A minibinder for a copper-binding protein from Pseudomonadota

The surface our binder covers combines a sheet bearing aromatic and charged side chains, a helical stretch rich in leucine and isoleucine, and several polar loops. It belongs to a copper-binding protein from Pseudomonadota, possibly a single domain of it, and the binder is a helical chain of 64 residues.

Target sequence: MKILALLLLITFSAKAESRDFVCYFEKKSEVMKDFSTEEQTTESNNSNKELIQIIGAPVSVMVGKSELIYRVKVYNRENKLIFKIIEANDQSIIGWNEEQKFSTFFSLEKQTMVFTELLSGDHVAAYFYSCMRVSS

Starting binder: LYEEYRRREKKEFLFLYRKLKREEEGEEEDEEEEEEVEEEVESLSDSEFDSAFLALKIFYIFNN

Computed backbone of the complex, before any changes:
């Protein structure tokens, strides 16, 4: 068998391209039965604060075939929150983390992401992000 | 009251942030250092606090 045929087999096994994003936190909104909070406006974060440099503001999001992975870095350690994709199309991705009762809606069309944290029967929190696709 | 809820969140954040600093820097905190850390947390904007608190929850509460 010719080298050309082997090269074609290698290219056919090329991995599916993951979609990587950098996401910027915009605001948290939460609702509690006895009162609702107003959304906090994004303020200029002209922060020299050591804490923000340690925890890092932007996060990375990777959309794979069956999982959406949210990565945060603190100091030199990285950790992640993994959402199983339960619905996906060319406009949006819906993910679920069963252990933590977290859902995500990632709009590929708008390049926005919201996490929804189910805190109790009387308390829900949502975290809103704007995202940009990056070359991996 | 929302202010009381936010104070409780800041206390939880402070507990986790002190835990992080002990693990990474290896130092025991004295009263002076505790006050400095508290002032740092109090100086955060709401946006900075909310994003940082989520990150700490991911590290210490979610995904053991």

Every structure and outcome here is computed, and none has been confirmed by experiment. Each round makes substitutions in the working design, the best binder so far, and is judged against it.

Round 1. E25->A + K57->H is predicted to impair binding severely, leaving no reliable pose. Binder E25 had hydrogen bonded to target Y75, while binder K57 formed a salt bridge with target E117 and a hydrogen bond to target Y127. A shorter, mostly neutral histidine probably cannot replace that lysine, though either substitution could be responsible.

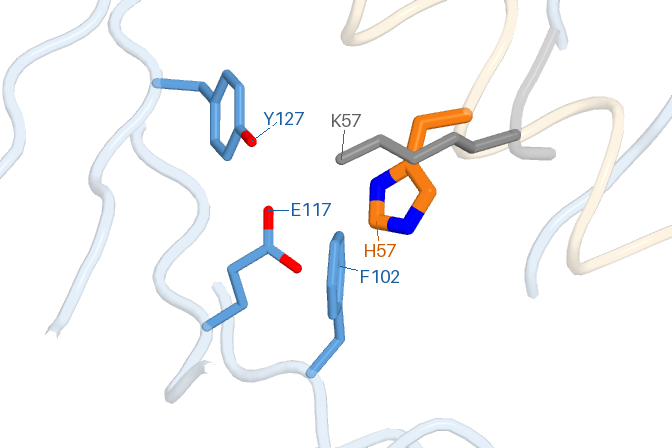
K57->H beside target F102, E117 and Y127, with the old side chain gray, the new one orange and target residues blue. Dashes in these pictures mark polar contacts in a single prediction; the text follows the consensus of the predictions, so the two can differ.

Round 2. With D50->N + Y60->P, computed binding goes down sharply, and the binder cannot be placed with confidence. Binder D50 lay against target F25 and K28, whereas binder Y60 only grazed target R77. Proline may disrupt the third helix, which supplies much of the interface.

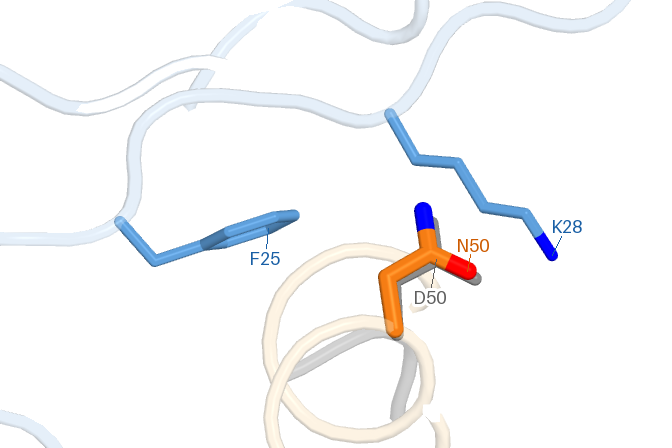
D50->N, laid onto the earlier design's pose, near target F25 and K28.

Round 3. Predicted affinity increases with L1->S + E40->F, and this becomes the working design. Binder E40 hydrogen bonded to the backbone of target L51 but sat near the like charge of target E50. Phenylalanine rests against both and against target N48, plausibly exchanging repulsion for nonpolar contact. Binder position 1 just brushes target F35 before and after.

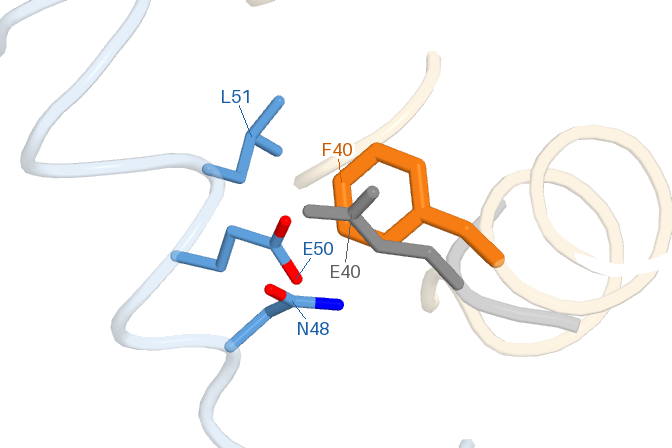
E40->F with target N48, E50 and L51.

Round 4. S1->L + F59->D leaves computed binding about level, so we pass it over. Binder F59 spanned target V72, V74 and R77 through N79. Aspartate covers less, but forms a salt bridge with target R77 and a hydrogen bond to target N79, which may compensate. The restored leucine meets target D34 and F35.

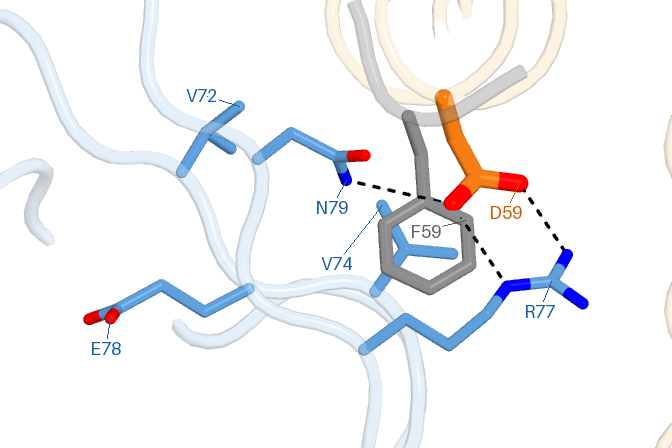
F59->D among target V72, V74, R77, E78 and N79.

Round 5. Y2->R + F59->E is computed to be strongly unfavorable, and no trustworthy pose emerges. Binder Y2 had touched target E30, M32, F35 and Q40. Since aspartate was tolerated at binder position 59, negative charge alone seems an insufficient explanation; glutamate's extra length or the loss of the tyrosine may matter.

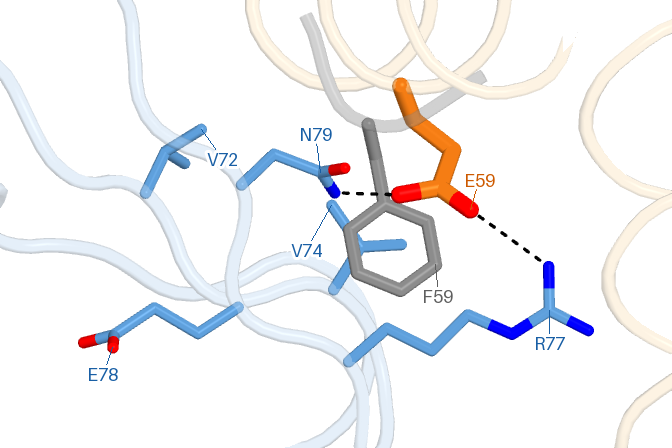
F59->E with target V72, V74, R77, E78 and N79.

Round 6. A55->N + F62->Y is predicted to improve binding, and we carry both forward. Binder A55 simply touched target I55; asparagine hydrogen bonds to target Y70 and lies against target V72. The new tyrosine keeps its ring against target Q100 and F102 and adds a hydrogen bond to target E117. Both seem to supply polar partners while retaining packing, and we cannot divide the credit.

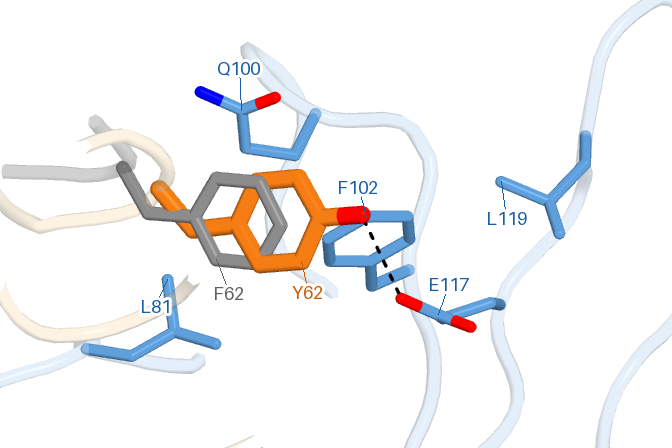
F62->Y amid target L81, Q100, F102, E117 and L119.

Round 7. For R6->P + E23->A, predicted affinity decreases steeply, with no dependable pose. Removing binder R6 should relieve repulsion from target K28, but proline probably distorts the first helix. Alanine, meanwhile, cannot make binder E23's salt bridge with target R77.

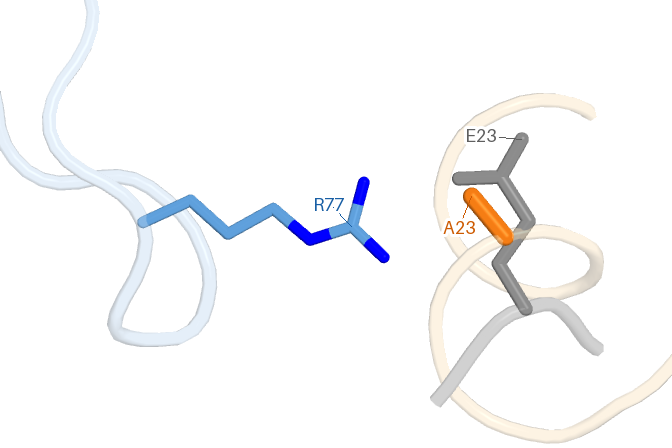
E23->A opposite target R77.

Round 8. Computed binding goes down with Y17->L + S45->N. Binder Y17 leaned on target I54, and the smaller leucine meets target L51 instead. Binder S45 had no stable partner, and asparagine only skims target T41 and T42. These contacts do not clearly explain the decline.

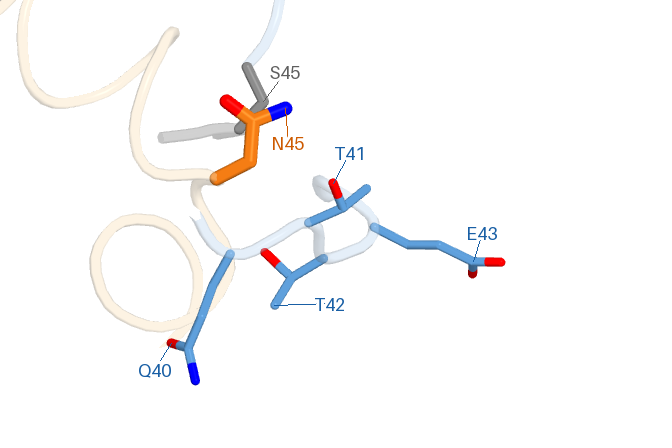
S45->N alongside target Q40, T41, T42 and E43.

Round 9. E48->Q + N64->I is predicted to impair binding greatly. Binder E48 touched target L51, while glutamine finds no lasting contact. Binder N64 hydrogen bonded to target N97 and the backbone of target K80 and I82; isoleucine merely rests against target E99. Releasing this terminal anchor could account for some of the loss.

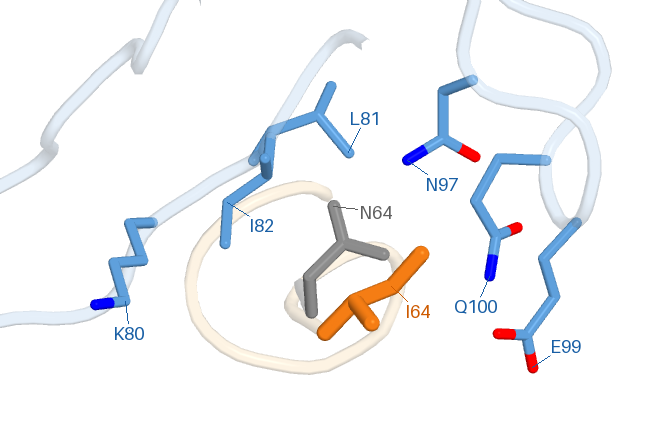
N64->I near target K80, L81, I82, N97, E99 and Q100.

Round 10. L54->E + Y62->T is computed to be unfavorable. Like binder L54, the glutamate contacts target F115 and Y127, even hydrogen bonding to the latter, but it brings negative charge close to target E117. Threonine gives up binder Y62's ring contacts and its hydrogen bond to that same glutamate. Both changes appear poorly suited to this patch.

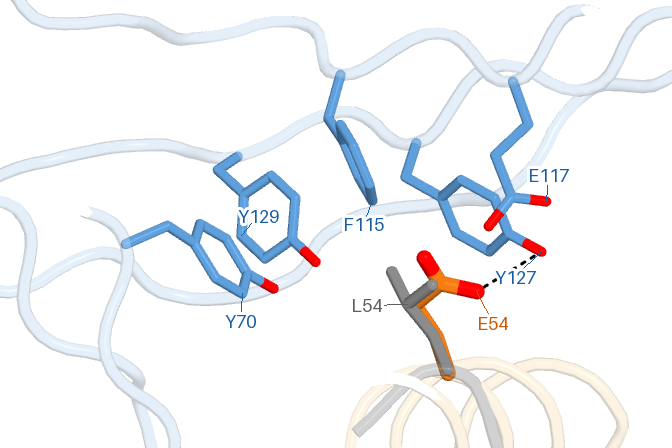
L54->E facing target Y70, F115, E117, Y127 and Y129.

Round 11. With S47->Q + A52->M, computed binding goes up, giving a new working design. Binder S47 touched only target T42; glutamine also reaches target F25 and E26 and hydrogen bonds to the latter's backbone, while its own backbone pairs with target T41. Methionine extends binder position 52 from target I55 to target I52 as well. Longer side chains apparently fill available space, although binder N55 loses its bond to target Y70.

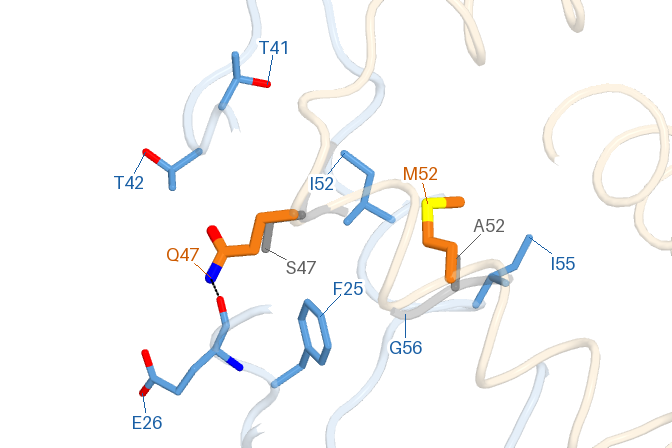
S47->Q + A52->M with target F25, E26, T41, T42, I52, I55 and G56.

Round 12. Y2->R + L54->I makes little difference to predicted affinity and is not kept. Arginine retains binder Y2's contact with target F35 but loses target M32 and T37. Isoleucine meets target F115 and Y127 just as leucine did. This tolerance of arginine casts suspicion on F59->E in round 5, though the background has since changed.

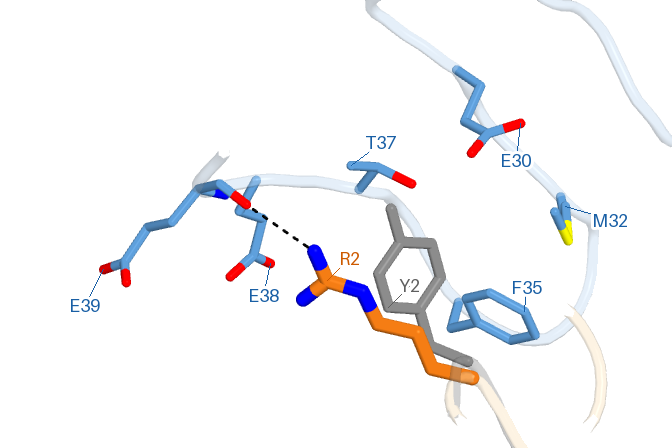
Y2->R near target E30, M32, F35, T37, E38 and E39.

Round 13. Computed binding holds roughly steady with E12->L + S51->R, and the working design stays. Binder position 12 has no consistent partner either way. Arginine preserves binder S51's contact with target F25 and adds hydrogen bonds to target Q53 and the backbone of target G56, perhaps offset by contacts lost elsewhere.

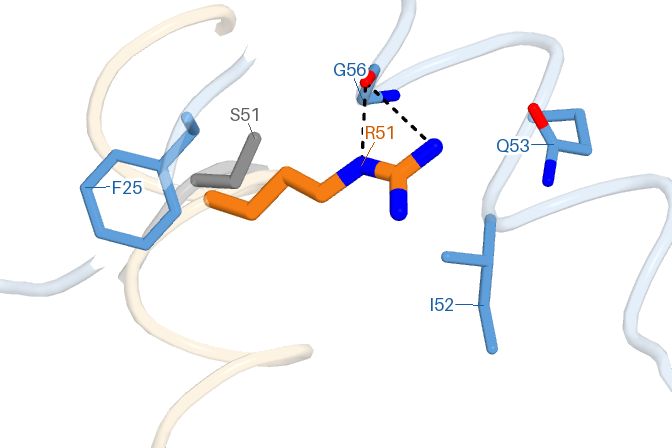
S51->R beside target F25, I52, Q53 and G56.

Round 14. Predicted affinity decreases markedly with Y5->V + E48->L. Binder Y5 hydrogen bonded to target K28 and E30 and nestled against target M32 and H123; valine keeps only M32. Leucine still touches target I52 but cannot make binder E48's hydrogen bond to target S44. Either loss of polar contact could contribute.

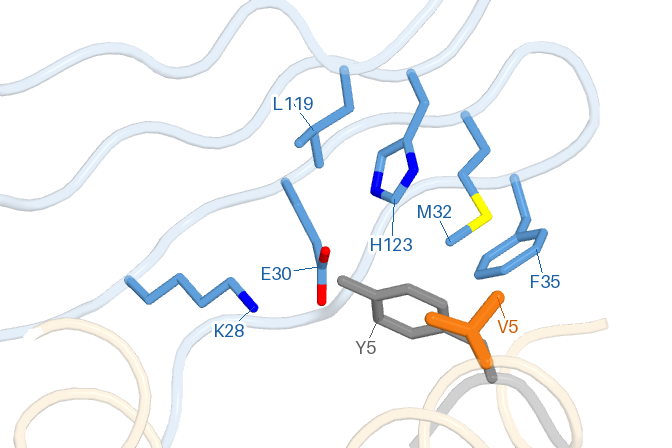
Y5->V with target K28, E30, M32, F35, L119 and H123.

Round 15. D46->K + N55->T is predicted to impair binding. Binder D46 gripped target T41 through backbone and side-chain hydrogen bonds, whereas lysine only grazes target K28. Threonine retains contact with target V72 but lacks binder N55's bonds to the backbone of target I55 and A57. The original side chains probably fit these polar sites more closely.

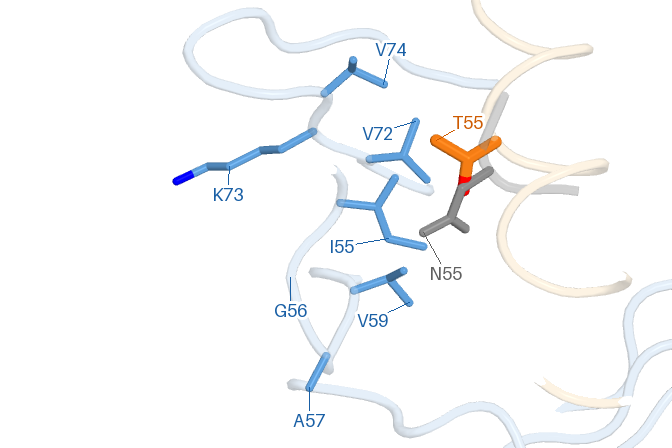
N55->T among target I55, G56, A57, V59, V72, K73 and V74.

Round 16. Y5->L + L56->A is computed to be highly unfavorable. Leucine at binder position 5, like valine, keeps only target M32. Alanine reduces binder L56's packing against target I55 to a glancing touch, so we may be weakening two regions at once.

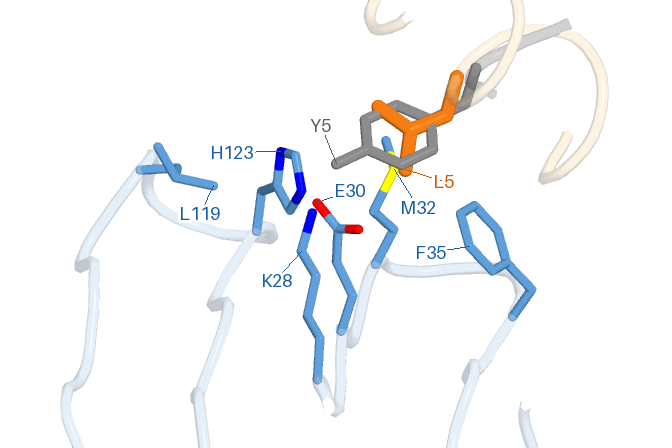
Y5->L beside target K28, E30, M32, F35, L119 and H123.

Round 17. Y5->E + D50->Y leaves predicted affinity essentially unchanged and is set aside. Glutamate also keeps only target M32, and sits near the like charge of target E30. Tyrosine, like binder D50, contacts target F25 and K28. Its ring might compensate, or the companion substitutions may have driven the losses in rounds 14 and 16. We therefore cannot call binder Y5 essential.

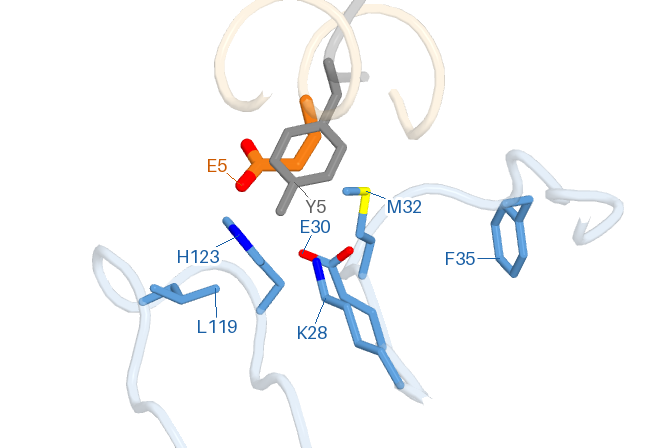
Y5->E near target K28, E30, M32, F35, L119 and H123.

The best design overall comes from round 11 and carries L1->S + E40->F + S47->Q + A52->M + A55->N + F62->Y. Its interface is modelled with confidence, and its predicted affinity is far above that of the start.

Final binder: SYEEYRRREKKEFLFLYRKLKREEEGEEEDEEEEEEVEEFVESLSDQEFDSMFLNLKIFYIYNN

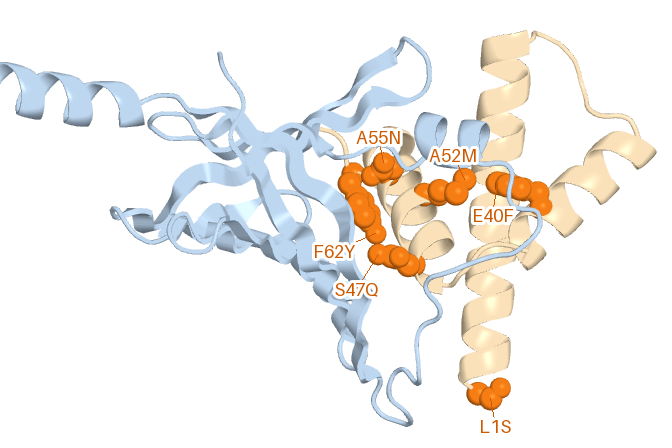
The whole final complex, with the target pale blue, the binder pale orange and side chains that differ from the start as orange spheres.

So what does this target want? Remembering that substitutions came in pairs, the predictions favor substantial nonpolar side chains at binder positions 40, 52 and 56, covering target L51, I52 and I55, and leucine or isoleucine at binder position 54, against target F115 and Y127. Around target E117 they favor binder K57 and Y62, and near target R77, binder E23. Binder D46, Q47, N55 and N64 offer polar groups suited to exposed target backbone, and binder E48 is worth retaining. Binder Y5 and F59 make broad contacts, although each was replaceable in one pairing.

The predictions argue against proline within the binder's helices, acidic side chains facing target E50 or E117, and trading established hydrogen bonds for purely nonpolar contact.